# Fitting a Minibinder to a DUF5655 Domain

A site that mixes oily and polar groups poses a chemical problem. Covering its nonpolar side chains is favorable, but any polar group stripped of water along the way needs a new hydrogen-bond partner. The site considered here, on a DUF5655 domain-containing protein from Chryseobacterium, set isoleucine, methionine and aromatic rings beside serines, amides and exposed backbone.

Target sequence: METITQHQKQFQYAEAYISDMLMLKNIFLETQHLKKADHSFGLPFLLAKNDREVIAFASLIVNEKEKISFKIYDKNSMTEAEKRNFSSRAERYCRNNQTPNFQDPEQLKSSISSMISWLNTE

Starting minibinder, 76 residues: MSIKELAELLKKGERKKLRKELKKIVRKNKASFEEVDDLLGEIFKVADEMGGVKVINTMAFLTNVQFQLYEIVKKQ

This is the structural model for those sequences.
Amino acid sequence: METITQHQKQFQYAEAYISDMLMLKNIFLETQHLKKADHSFGLPFLLAKNDREVIAFASLIVNEKEKISFKIYDKNSMTEAEKRNFSSRAERYCRNNQTPNFQDPEQLKSSISSMISWLNTE
Amino acid sequence: MSIKELAELLKKGERKKLRKELKKIVRKNKASFEEVDDLLGEIFKVADEMGGVKVINTMAFLTNVQFQLYEIVKKQ
């Protein structure tokens, strides 16, 4: 069978809103095989959309070295090139936005704890 | 001021007024740490229902206010 590589449409990117959180929680739980959000859910800040459907998001986390980083969670809908492009955009967003959550690991930990507590209490 | 009115202030970005009103509520009611968390959680949930509130900006502000309200609770 002949493999045909189609050029994928560039995804639409949007900032994460509070109204997105339930849907993002579901993406996280499904991809991580969990029943409740944990601290690796992080604090979502950027979405990747294909035809208005959210297929991935970037989330601020505090990594194992107690440093601020981000993780990307996707529904396995992206090629490696698309993942790299989304990752670059997420990195640029972090550099261009200056809030306590992007600069202070303790502040970010507190924000993540509040987020997952509120999401898990229903 | 009601939870809905407080959430409207958050959505409109009236952060100084929101902070002032929250401090007033916590002082007047001599709120506990748990009551502060419940108050902010309710505001967050109502703001979520309204839509149009960015996570990063909102959580940074609410977390900052949360700590300020905790300082009031400690001093009561």

All structures and binding effects described here were computed predictions, and none was measured. A script chose the mutations, and each candidate was built from and compared with the reference, meaning the best design up to that point.

## 1. G52->Y

G52, in a binder loop, only grazed target Y17. Given G52->Y, the binder was predicted to bind worse.

The candidate could not be placed on the target with confidence. Glycine permits backbone angles that other residues resist, so tyrosine may have strained the loop or been too bulky. The starting design remained the reference.

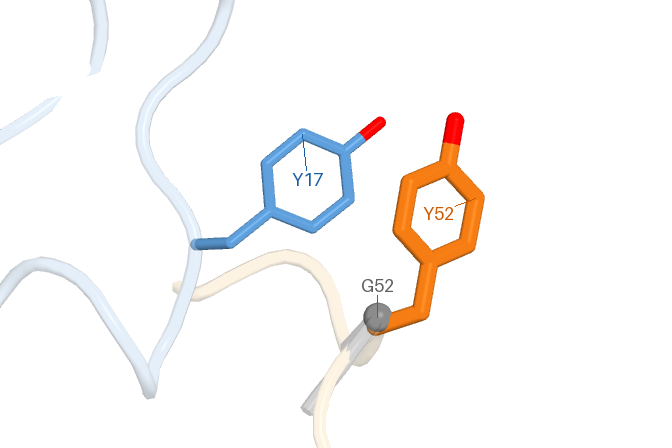
G52->Y near target Y17, with the old side chain in gray, the new one in orange and the target in blue. The close-ups each come from a single predicted structure, whose polar contacts are dashed; the text counts only contacts that most of the models share.

## 2. F44->L

F44, on binder helix 3, lay against target I18, M115 and W118. The F44->L variant showed essentially unchanged binding in the prediction.

Leucine kept I18 and W118 but lost M115, while binder M59 picked up target S114. A smaller hydrophobic side chain apparently covered enough of this patch. The reference kept F44.

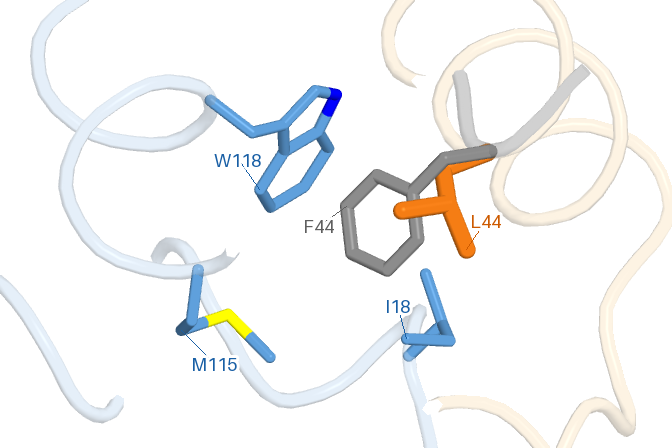
F44->L beside target I18, M115 and W118.

## 3. V53->P/M59->F

Binder loop residue V53 touched target I18 and shared a backbone hydrogen bond with it. M59, on helix 4, nestled among target L43, S111, M115 and W118. The pair amounted to a predicted downgrade to binding.

No reliable complex emerged, and both mutations were dropped. Proline restricts the backbone and lacks an amide hydrogen, while phenylalanine cannot flex as methionine does. Either could have been responsible.

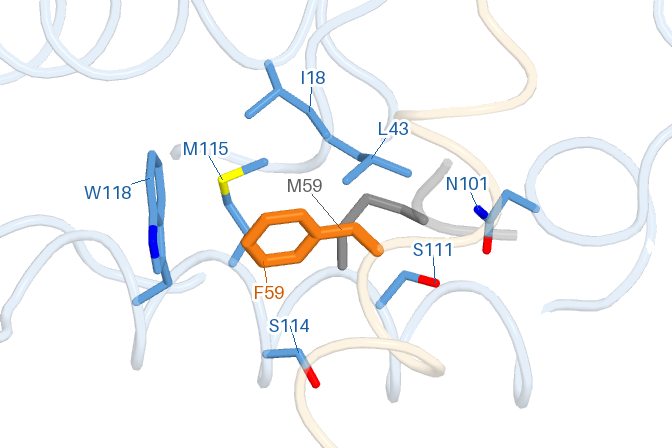
M59->F among target residues including L43, S111, M115 and W118.

## 4. V55->T

V55, on binder helix 4, contacted target A16, Y17, I18, M21 and L43, and its backbone hydrogen-bonded to that of A16. For V55->T, predicted binding was far lower.

The binder's placement became uncertain. Threonine has nearly the shape of valine but trades a methyl for a hydroxyl, so the likely cost was burying a polar group in an oily pocket. V55 stayed.

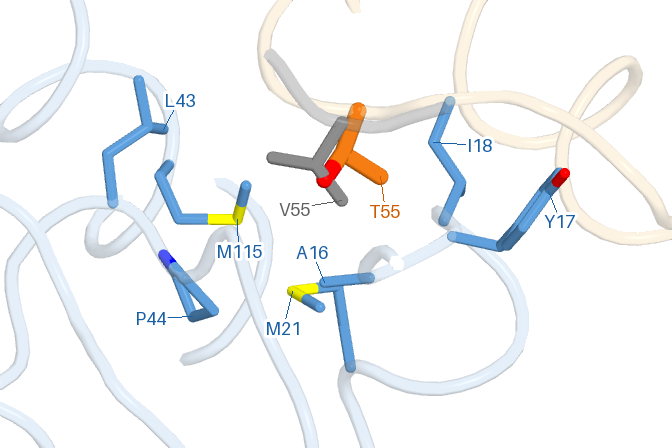
V55->T laid onto the reference pose, with target A16, Y17, I18, M21 and L43.

## 5. I56->L/L62->A

On binder helix 4, I56 touched target F45 and F102, and L62 leaned on target W118. With I56->L/L62->A, the binder was expected to bind far worse.

There was no trustworthy pose, and the candidate was discarded. Leucine's different branching may have fitted the aromatic rings poorly, or alanine may have left W118 uncovered. The two effects could not be separated.

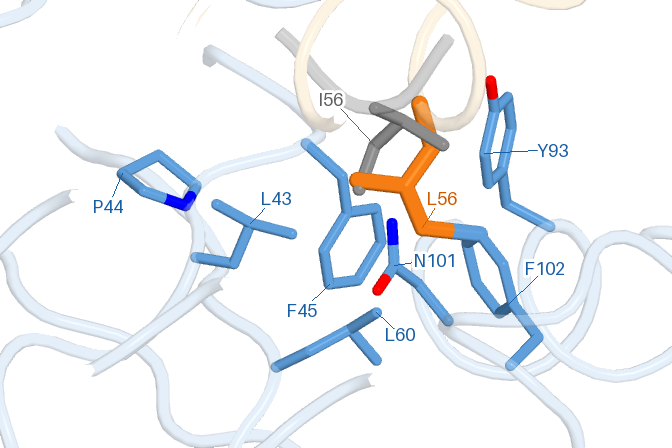
I56->L with nearby target residues including L43, F45 and F102.

## 6. K54->E

Binder loop residue K54 lay along target E15 and Y17 and formed a salt bridge with E15. The K54->E variant showed poorer modelled binding.

Its contacts could not be assigned reliably. Reversing the charge presumably turned attraction to E15 into repulsion, and the lysine was retained.

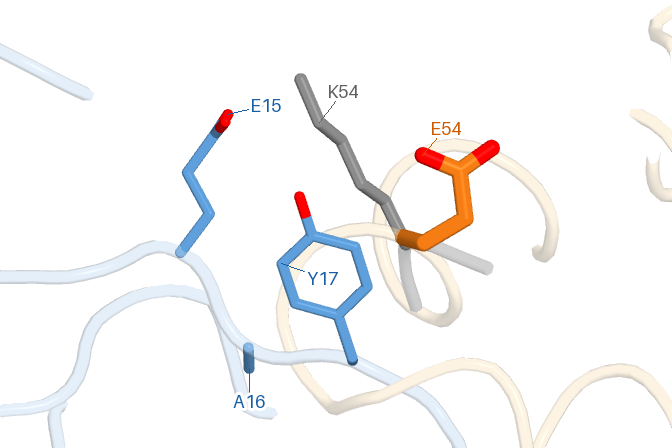
K54->E overlaid on the reference pose, beside target E15, A16 and Y17.

## 7. N64->E

N64, on binder helix 4, just brushed target Q107. N64->E was computed to be a roughly neutral mutation for binding.

Glutamate made no lasting contact with the target. It probably stayed in water, where its charge mattered little. The reference did not change.

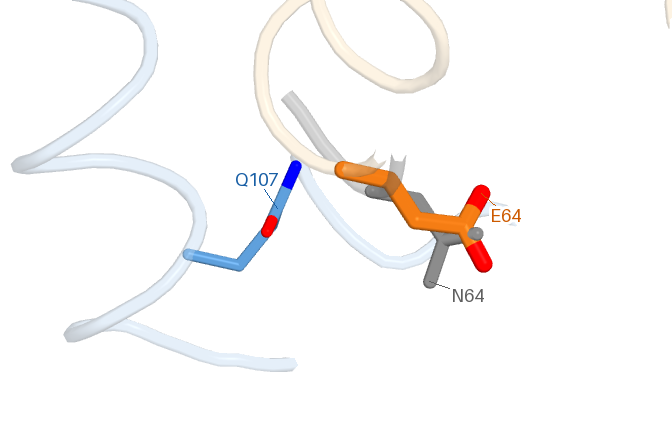
N64->E near target Q107.

## 8. L40->H

L40, on binder helix 3, rested against target W118. For L40->H, computed binding was lower.

The prediction settled on no clear arrangement. Although histidine is aromatic, it is much more polar than leucine and probably made a poorer cover for the tryptophan ring. L40 was kept.

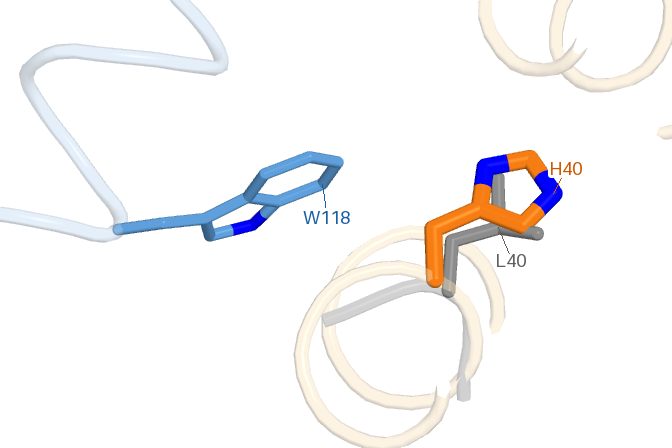
L40->H placed on the reference pose, next to target W118.

## 9. N57->Q/A60->D

On binder helix 4, N57 skimmed target T99, and A60 lightly touched target T99, P100, N101 and Q107. Given N57->Q/A60->D, the binder was predicted to bind better.

Q57 held no steady contact. D60 lay against N101 and hydrogen-bonded to T99 and to both the side chain and backbone of N101. Its own backbone bonded to Q107, and that of binder M59 to target S111. A carboxylate suits such a cluster of hydrogen-bond donors, although neither mutation was tested alone and the gain belonged to the pair. This candidate became the reference.

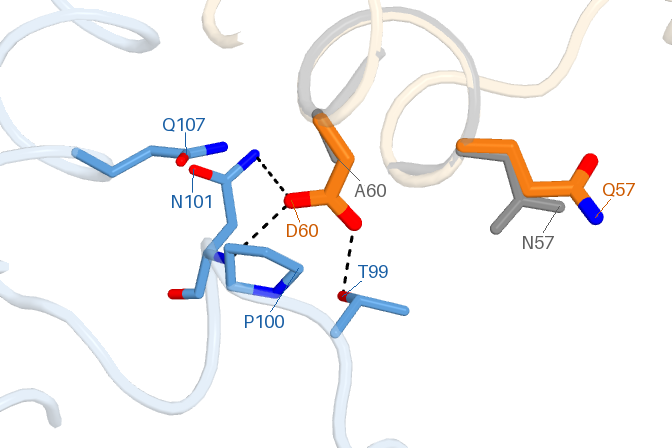
N57->Q/A60->D with target T99, P100, N101 and Q107.

## 10. F44->I/M59->H

In the new reference, binder F44 touched target I18, M115, W118 and L119. Binder M59 contacted target L43, S111, M115 and W118, with its backbone bonded to S111. The F44->I/M59->H variant showed far poorer predicted binding.

No dependable pose was found. Histidine may have brought polar atoms into a largely nonpolar hollow, and isoleucine, branched close to the backbone, may have fitted less well than leucine had at 44. The loss could not be assigned to either, and neither was kept.

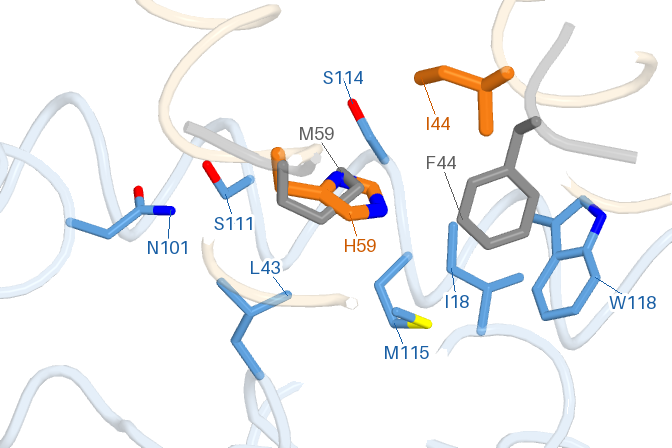
F44->I/M59->H among target residues including I18, L43, S111, M115 and W118.

## 11. I56->W

Binder I56 now sat against target L43, F45 and F102. I56->W came out as a large downgrade to modelled binding.

The bound geometry was unresolved. Tryptophan was probably too large for the pocket. A demand for a particular shape would also fit candidate 5, though its second mutation clouded that comparison. I56 remained.

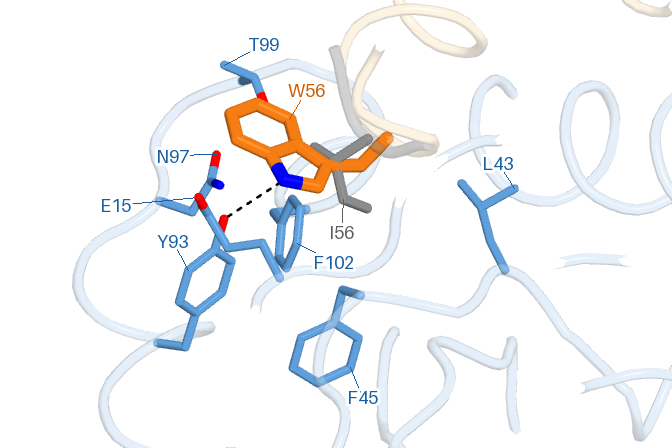
I56->W with target residues including L43, F45, Y93 and F102.

## 12. F44->K

Binder F44 covered the patch formed by target I18, M115, W118 and L119. For F44->K, expected binding was lower.

Lysine gave up that packing and hydrogen-bonded to target S114. Binder L40 and M59 also lost touch with W118, and the backbone bond from M59 to target S111 disappeared. Since leucine had been tolerated, the position seemed to need a well-fitting hydrophobic group, though not necessarily a ring. The mutation was dropped.

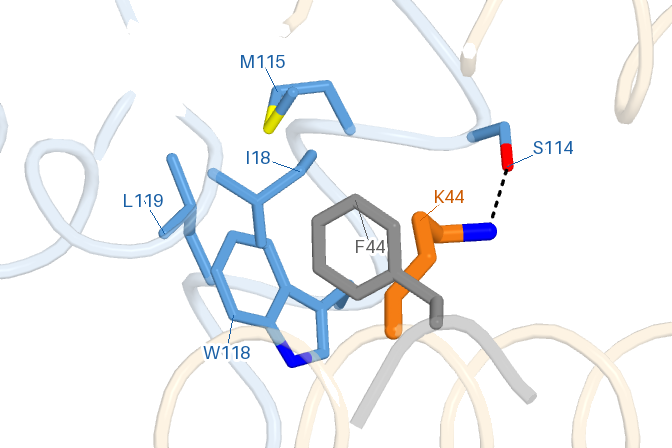
F44->K beside target I18, S114, M115, W118 and L119.

## 13. L62->R

Binder L62 flanked target W118 from helix 4. With L62->R, the binder was expected to bind far worse.

No convincing complex was obtained. Arginine probably put a long, charged side chain where compact nonpolar cover was needed. Loss of that cover could also have contributed when alanine was tried in candidate 5. The reference kept L62.

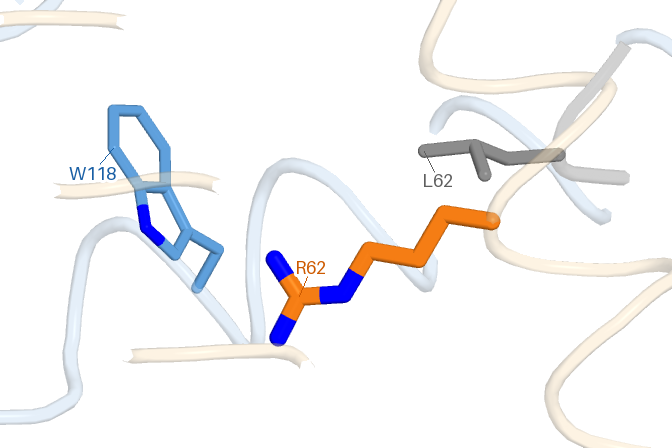
L62->R next to target W118.

## 14. A47->L

A47, on binder helix 3, made only glancing contact with target I18. The A47->L variant showed far better predicted binding.

Leucine still scarcely reached I18, while binder D48 lost its packing there and binder D60 lost its backbone bond to target Q107. These contacts did not explain the gain. One untested possibility was that leucine filled space within the binder and steadied its helices. The candidate became the reference, carrying Q57 and D60 with it.

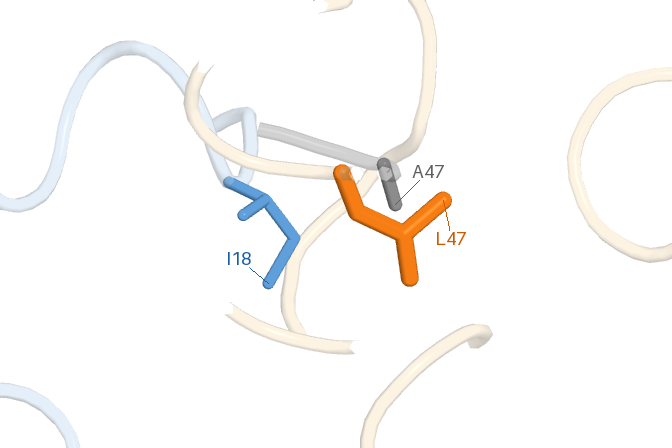
A47->L near target I18.

## 15. T63->N

T63, on binder helix 4, touched target Q107 and hydrogen-bonded to target S111. T63->N counted as a downgrade to computed binding.

Asparagine lost both contacts and bonded to target S110 instead. The new bond apparently did not replace threonine's combination of a well-placed hydroxyl and close packing. T63 stayed.

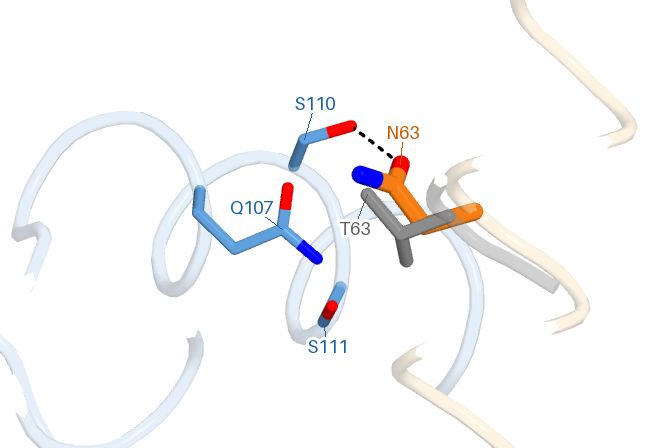
T63->N with target Q107, S110 and S111.

## 16. D48->E

D48, on binder helix 3, by now only brushed target I18 and S19. For D48->E, predicted binding was higher.

Glutamate settled against target I18 and L22. Because the charge was unchanged, the gain probably came from the extra methylene, which let the side chain reach this nonpolar surface. The mutation was kept.

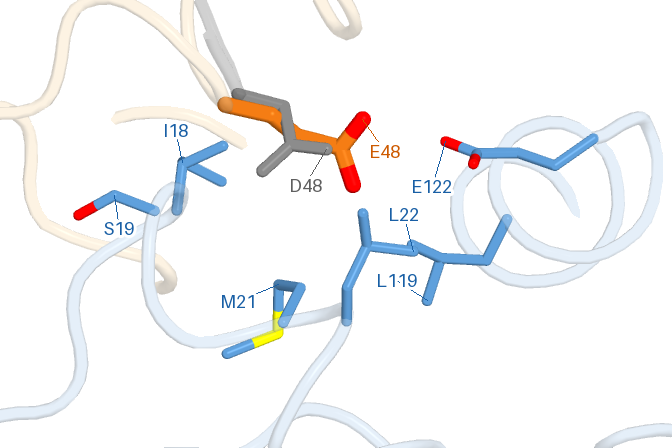
D48->E with target residues including I18, S19, M21 and L22.

## The resulting design

The best design overall was candidate 16, which carried A47->L/D48->E/N57->Q/A60->D. It was predicted to bind far better than the starting design, and its interface was modelled with confidence.

Final sequence: MSIKELAELLKKGERKKLRKELKKIVRKNKASFEEVDDLLGEIFKVLEEMGGVKVIQTMDFLTNVQFQLYEIVKKQ

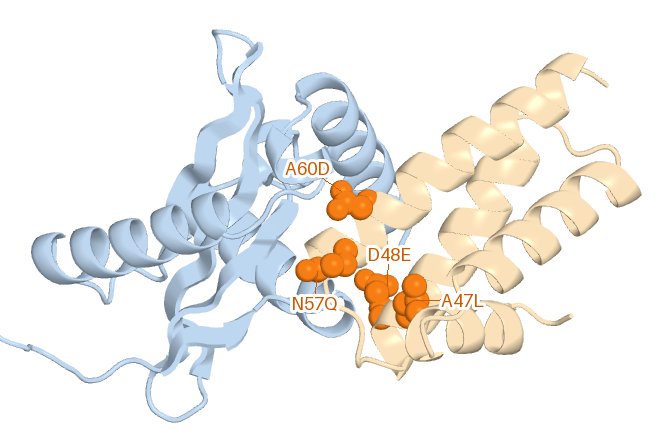
The whole final complex, with the target in pale blue, the binder in pale orange and the side chains that differ from the start as orange spheres.

## What this target wanted from a binder

The predictions favored a closely fitted hydrophobic center. Binder V55 occupied the pocket by target I18, M21 and L43, and binder I56 met target F45 and F102. Binder L40, F44, M59 and L62 surrounded target W118, with leucine an acceptable substitute at 44. The case for methionine at 59 was less direct, since it was changed only alongside other residues.

Around that center, they favored polar groups matched to their partners: binder K54 with target E15, binder T63 with target S111, and binder D60, introduced together with Q57, with target T99 and N101. Backbone hydrogen bonds from binder V53 and V55 to target I18 and A16 persisted in the final design. On helix 3, the preferred residues were leucine over alanine at 47 and the longer acid, glutamate, at 48.

The changes to avoid, by these predictions, were polar or charged side chains at binder positions 40, 44, 55 and 62, large rings at 52 and 56, a negative charge at 54, and asparagine in place of threonine at 63.